User: My target is UPF0102 protein HCT46_00805 from Entomospira, or possibly one domain of it: MKVFTINISKKRGQQGEDFAATFLSKMGIKIIERNFKSVYGEVDIIGEVNHECLAFIEVKSWSTYQFSDLEYSISTRKRKRIIQTSHIYLLEHPEFELYQIRYDILFLTWRSKQLNYITNAFEGDGTPR

My starting nanobody is: QLQLVESGGGLVQAGGSLRLSCTASGSTGDMGWFRQGPGKEREFVASIRRIGGEPYYADSVKGRFTISRDNAKNTLYLQMNSLKSEDTAVYYCAAKVLGSLDPNSRHWGKGTRVTVSS

Co-folded model of the target and the binder:
Amino acid sequence: MKVFTINISKKRGQQGEDFAATFLSKMGIKIIERNFKSVYGEVDIIGEVNHECLAFIEVKSWSTYQFSDLEYSISTRKRKRIIQTSHIYLLEHPEFELYQIRYDILFLTWRSKQLNYITNAFEGDGTPR
Amino acid sequence: QLQLVESGGGLVQAGGSLRLSCTASGSTGDMGWFRQGPGKEREFVASIRRIGGEPYYADSVKGRFTISRDNAKNTLYLQMNSLKSEDTAVYYCAAKVLGSLDPNSRHWGKGTRVTVSS
């Protein structure tokens, strides 16, 4: 698990997910798809990392000023839905079958104007890192 | 446990061709090739499904490389044509265990070196 923290300057009218996608692109992550939905749930951003890794990225917006370990956690139910949705995506996109799979969380804390990007935030079995 | 053994690497001039092989110790699911060039991270090259044999290629090799498999021989092939210096890398065979539900359950060979000289 790695955590990247930056201060942010939000454009007027920009949605949080658009801002997250821009940040991820600047980090060299190729945005493959956004808002992918399955019968189990949805994933906000799917990105290709280093031509061998596919990251399933949850974007969360927080109004609180304080960042804590609880902000890295998402519910066990939500983690399971993200994982199940990723399996559906891989079935539909066999070109990624041999890719390494990673689950990331990106937090936007608007009051403190911070972006926190946590790579490998949980395992494919839902276990927090 | 599944073992993968690559062969066919070597030194070749730019514009030349090589054929890589990978023999698995048993039946596999989907198989593919990855490569790691000097000072670079490992990257996807090509993959092929066990059922139906549909291939997938990285953009950098489309039209130049052809992946194939022979399931009866547990063998994966990569025909590399029109080789370029940027194709210089260690090429790794990768395979999923047949029937595995773990998306990160890849097995790797030890690799075979391809050097493309001008």

Where does it sit?

Model: Numbering each chain sequentially, it covers target Asn50 to Glu52 and the loop and strand from Pro94 to Ile101, beside helical His87 and Leu90. All structures and outcomes here come from computer prediction, not experiment.

User: With the mutations p.Arg49Ser, p.Ala94Asp and p.Asn104Arg, does the binder become less sticky?

Model: Yes, it is predicted to be far less sticky. Originally, binder Arg49 rests on target Pro94, binder Ala94 grazes target Leu98, and binder Asn104 hydrogen-bonds to target Gln100 and the Ile101 backbone. The variant has no reliable pose, and no single mutation can be blamed.

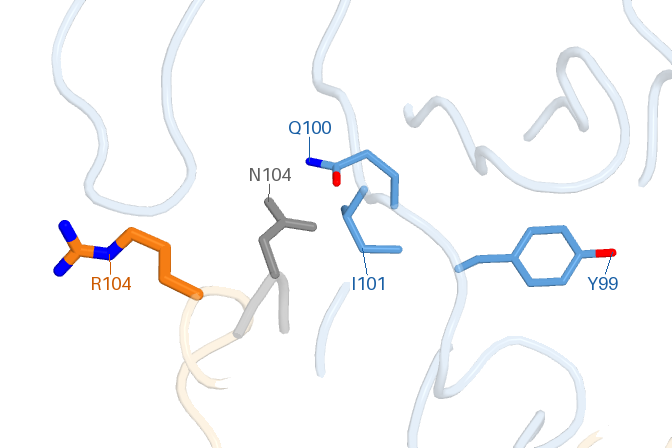
p.Asn104Arg overlaid on the starting pose, with the old side chain gray, the new one orange, and target Tyr99, Gln100 and Ile101 blue. In every panel, a dashed line is a polar contact in that particular model; some don't hold up in repeat predictions, and the text doesn't count them.

User: Do p.Met31Trp, p.Gly32Leu and p.Asn104Ser reduce the binder's hold?

Model: Yes, the predicted hold is greatly reduced, with no dependable placement. Binder Met31 and Gly32 lie at the edge of target Leu98, where larger residues may not fit. Serine may also be too short to keep the asparagine's hydrogen bonds.

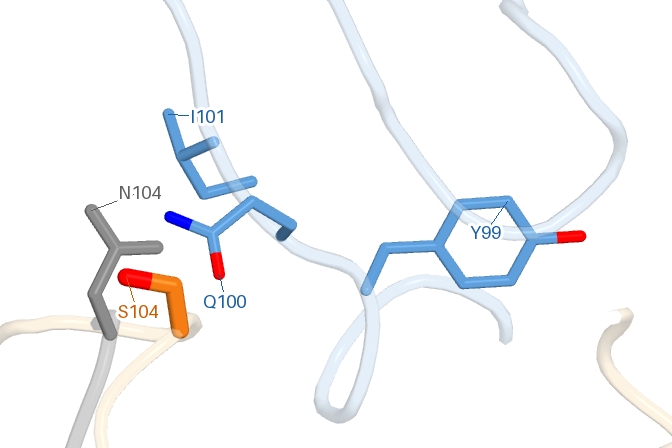
p.Asn104Ser on the starting pose, beside target Tyr99, Gln100 and Ile101.

User: Evaluate p.Arg106Pro: better binder, worse, or equivalent?

Model: A far worse binder, by prediction. Binder Arg106 lies against target Leu98 and Gln100, hydrogen-bonding to Gln100 and the Leu98 backbone. Proline cannot donate those bonds and restricts the backbone, which may explain why no clear pose emerges.

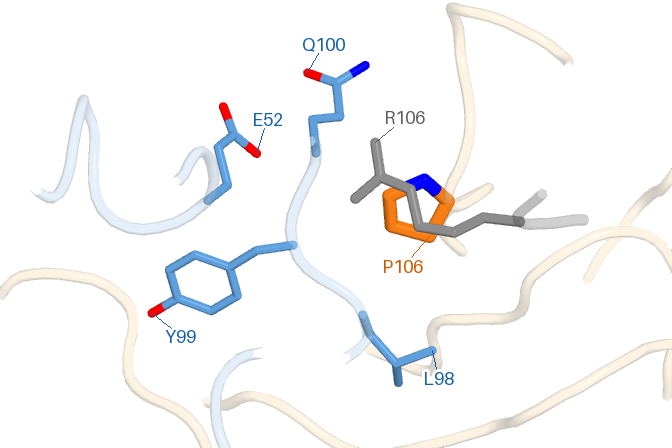
p.Arg106Pro with target Glu52, Leu98, Tyr99 and Gln100.

User: Where does the variant with p.Tyr56Phe, p.Asn104Ile and p.Arg106Lys land relative to the incumbent, the best design so far?

Model: Far below it in predicted binding, so the starting design stays. Binder Tyr56 ordinarily contacts target Pro94 and Glu95, and phenylalanine keeps its ring. The new pose is uncertain, but I suspect the other two mutations, which replace both hydrogen-bond partners of target Gln100.

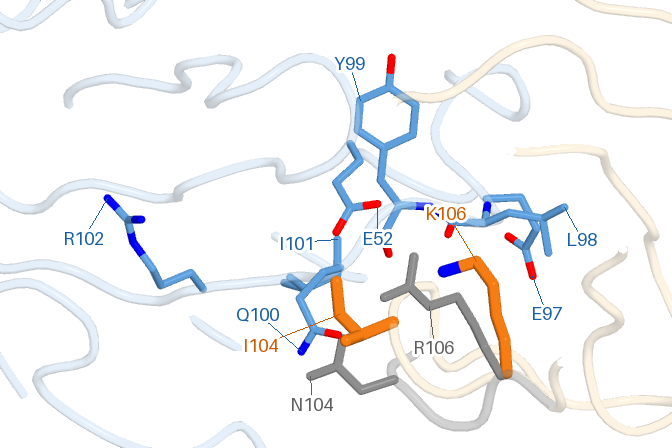
p.Arg106Lys and p.Asn104Ile on the starting pose, near target Leu98, Gln100 and Ile101.

User: Is combining p.Pro55Thr, p.Leu101Arg and p.Pro103Ile an upgrade?

Model: Yes, it is a predicted upgrade and becomes the incumbent. Where binder Pro103 only skims the surface, isoleucine nestles against target His87, Leu90 and Ile101, a largely nonpolar patch suited to a branched hydrocarbon. That plausibly drives the gain, since binder positions 55 and 101 make no lasting contact, but it is not isolated. Meanwhile, binder Ser47 leaves target Leu98, and binder Lys96 trades its salt bridge to target Glu97 for packing.

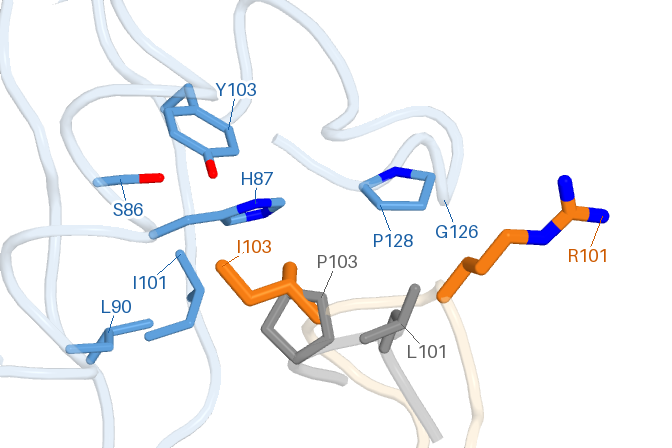
p.Pro103Ile and p.Leu101Arg, with target residues including His87, Leu90, Ile101 and Pro128.

User: Does p.Asp30Val make that design less sticky?

Model: No, it is predicted to be stickier, and valine is carried forward. Binder Asp30 puts a negative charge beside target Glu97. Valine presumably relieves that repulsion while keeping the contact and reaching target Leu98. Target Glu97 also gains a salt bridge with binder Arg49, though it loses its packing with binder Lys96.

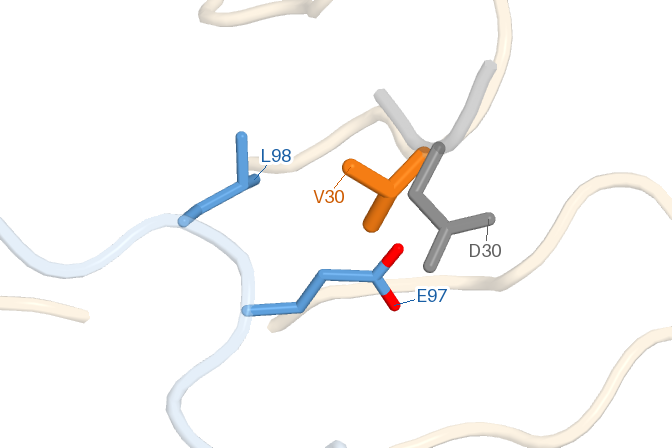
p.Asp30Val beside target Glu97 and Leu98.

User: Does p.Arg106Ser loosen the hold?

Model: Yes, the modelled hold is reduced, so arginine stays. It hydrogen-bonds to the target's Leu98 backbone and lies along Leu98, Tyr99 and Gln100, whereas serine scarcely reaches Leu98. Binder Ala94 now meets that leucine, apparently without making up the loss.

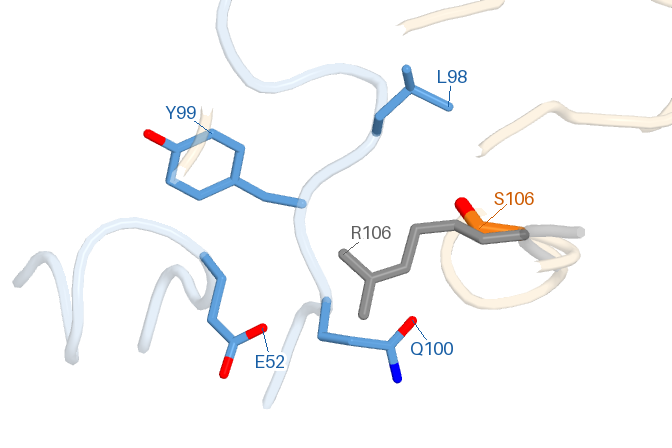
p.Arg106Ser with target Glu52, Leu98, Tyr99 and Gln100.

User: Evaluate p.Arg49Phe, p.Tyr56His and p.Lys96Asn together: better, worse, or equivalent?

Model: A much worse predicted binder, with no trustworthy pose. In the incumbent, target Glu97 takes a salt bridge from binder Arg49 and a backbone hydrogen bond from binder Lys96. Removing both positive charges probably hurts, and histidine may cover target Pro94 and Glu95 less well than tyrosine.

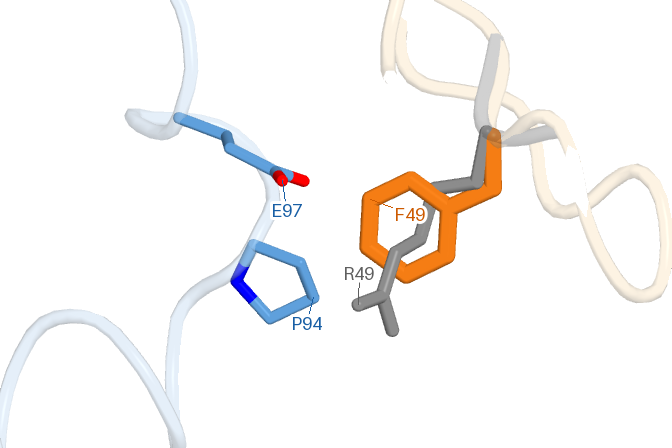
p.Arg49Phe on the incumbent's pose, beside target Pro94 and Glu97.

User: Where do p.Tyr56Lys, p.Ala94Asp and p.Arg106Ser together land?

Model: Far below the incumbent in computed binding. Serine alone costs less and keeps a defined pose, which this variant lacks, so the other mutations probably add harm. One removes the ring lying on target Pro94, and the other puts a charge near nonpolar target Leu98.

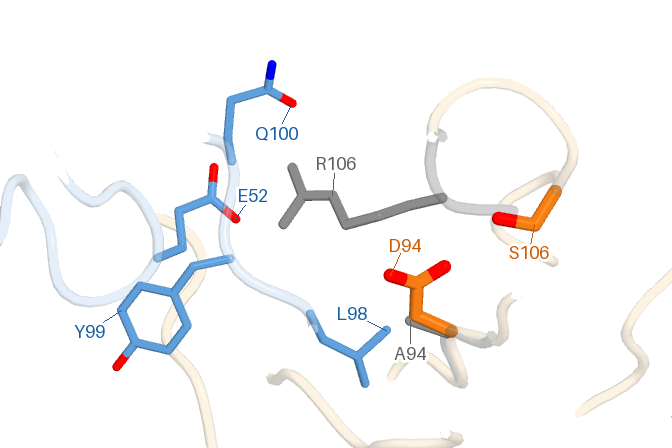
p.Arg106Ser and p.Ala94Asp on the incumbent's pose, near target Glu52, Leu98, Tyr99 and Gln100.

User: Are p.Met31Ile, p.Ala95Asp and p.Ile103Pro an upgrade?

Model: No, they are a large predicted downgrade, with the placement unresolved. Proline gives up the isoleucine that meets target Leu90 and Ile101, yet the starting design docks with proline there. That suggests trouble from binder positions 31 or 95 too, both of which border target Leu98 in the incumbent.

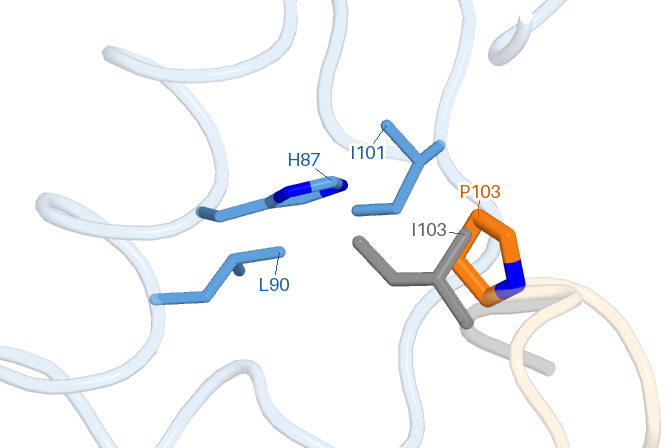
p.Ile103Pro with target His87, Leu90 and Ile101.

User: With p.Gly53Leu, p.Ser100Thr and p.Ser105Gly, is the binder less sticky?

Model: No, it is expected to be stickier, and all three join the incumbent. None of these positions touches the target consistently, before or after, and binder Glu43 loses its contact with target His51. The contacts do not explain this gain.

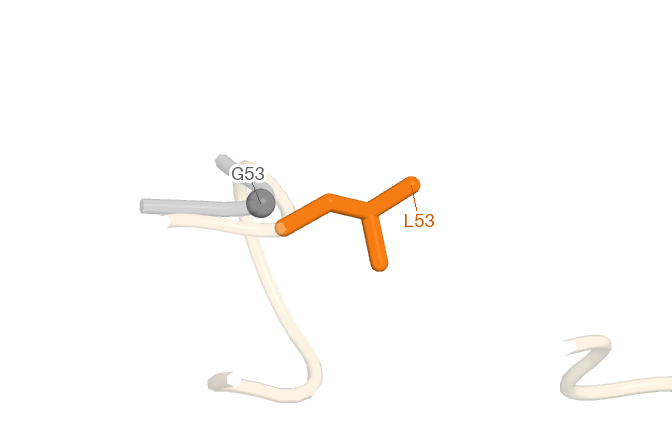
p.Gly53Leu, with no target residue near enough to draw.

User: Do p.Arg49Tyr, p.Tyr56Lys and p.Ile103Arg weaken the hold?

Model: Yes, the predicted hold drops sharply, leaving no credible pose. Tyrosine cannot keep the salt bridge to target Glu97, lysine removes the ring over target Pro94, and arginine brings charge toward target Leu90 and Ile101. Any of these could contribute.

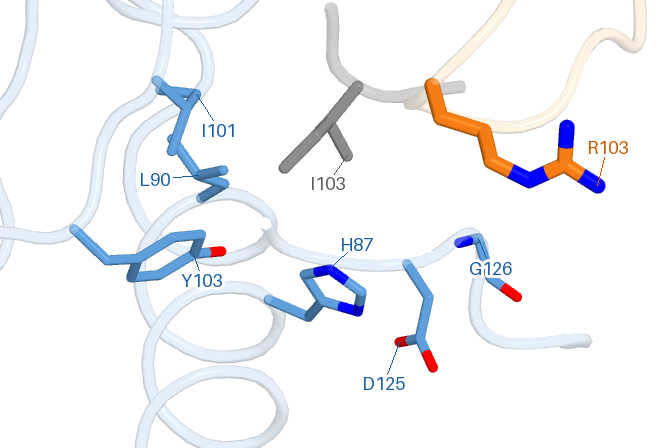
p.Ile103Arg on the incumbent's pose, near target His87, Leu90, Ile101 and Asp125.

User: Evaluate p.Val30Arg, p.Gly32Ile and p.Ile103His: better, worse, or equivalent?

Model: Far worse in predicted binding. Binder Val30, on target Glu97 and Leu98, and binder Ile103, on the patch around target Leu90, both turn polar, while binder position 32 gains bulk. Lost nonpolar contact and crowding are plausible, but there is no settled pose to check.

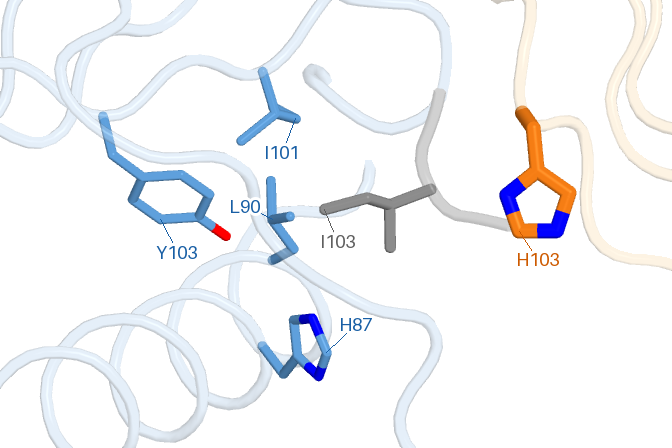
p.Ile103His on the incumbent's pose, with target His87, Leu90, Ile101 and Tyr103.

User: Where does p.Arg101Val land?

Model: On par in predicted binding, so the incumbent keeps arginine. Neither side chain engages the target steadily, which suggests this charge contributes little to the earlier gain that accompanies binder Ile103.

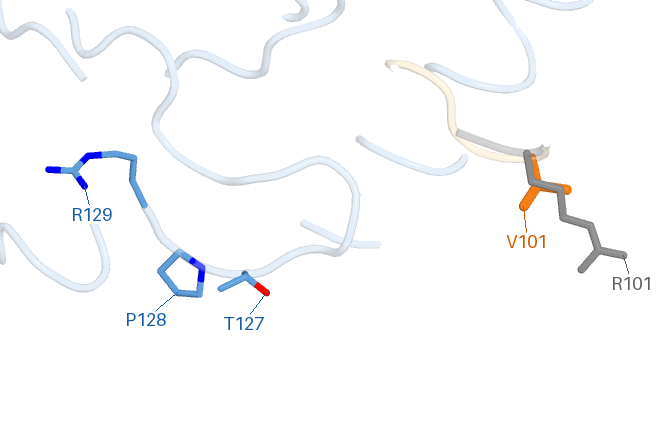
p.Arg101Val with target Thr127, Pro128 and Arg129.

User: Is p.Val30Tyr an upgrade?

Model: No, it is a predicted sideways move, and valine stays. Tyrosine keeps target Glu97 and Leu98 and adds Pro94, while binder Lys96 gains a salt bridge to target Glu97 and contact with target Leu98. However, binder Arg49 loses both its target partners, Pro94 and Glu97, so the changes may cancel.

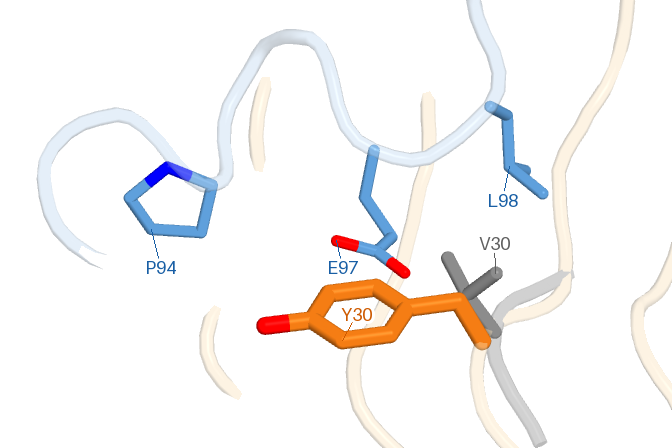
p.Val30Tyr beside target Pro94, Glu97 and Leu98.

User: Do p.Val30Tyr, p.Arg49Lys and p.Asn104Trp make the binder less sticky?

Model: Yes, far less sticky as modelled. Tyrosine alone is neutral, which points to the other two mutations. Binder Lys49 loses arginine's contacts with target Pro94 and Glu97. Binder Trp104 forfeits the hydrogen bonds to target Gln100 and Ile101 and merely brushes target Gly126. Binder Lys96 again picks up target Glu97 and Leu98, evidently too little to compensate.

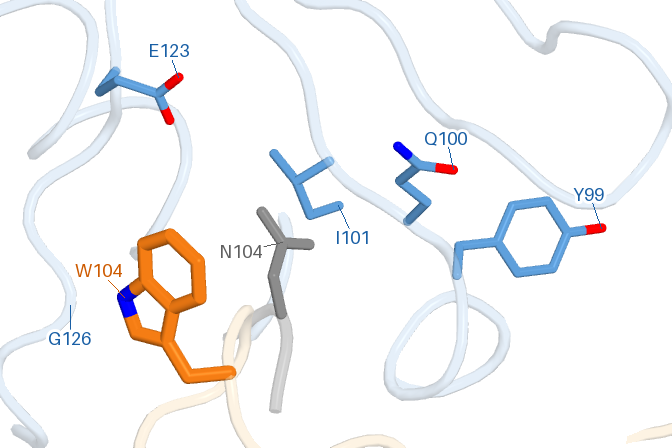
p.Asn104Trp with target residues including Gln100, Ile101 and Gly126.

User: Which design is best overall?

Model: It carries p.Asp30Val, p.Gly53Leu, p.Pro55Thr, p.Ser100Thr, p.Leu101Arg, p.Pro103Ile and p.Ser105Gly, and is predicted to bind far better than the start: QLQLVESGGGLVQAGGSLRLSCTASGSTGVMGWFRQGPGKEREFVASIRRIGLETYYADSVKGRFTISRDNAKNTLYLQMNSLKSEDTAVYYCAAKVLGTRDINGRHWGKGTRVTVSS

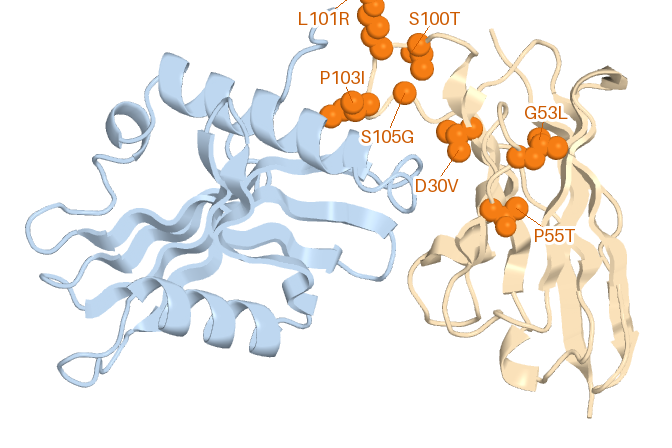
The final complex, with the target pale blue, the binder pale orange and the mutated side chains as orange spheres.

User: What does this target want from a binder?

Model: The predictions favor nonpolar contact surrounded by well-placed polar bonds. Single mutations give the clearest evidence: binder position 30 prefers uncharged valine or tyrosine to aspartate beside target Glu97 and Leu98, and binder position 106 prefers arginine to serine or proline. In the final design, that arginine bonds to target Glu52, Gln100 and the Leu98 backbone.

Combined mutations suggest keeping binder Ile103 on the nonpolar patch, Asn104 for hydrogen bonds to the target strand, Arg49 and Lys96 near target Glu97, and Tyr56 on target Pro94. Binder Phe34, Glu41, Arg42 and Phe44 engage target Asn50 to Glu52 but remain untested.

The predictions also disfavor variants with aspartate at binder positions 94 or 95, or bulky replacements at 31 and 32, though none of those mutations is tested alone.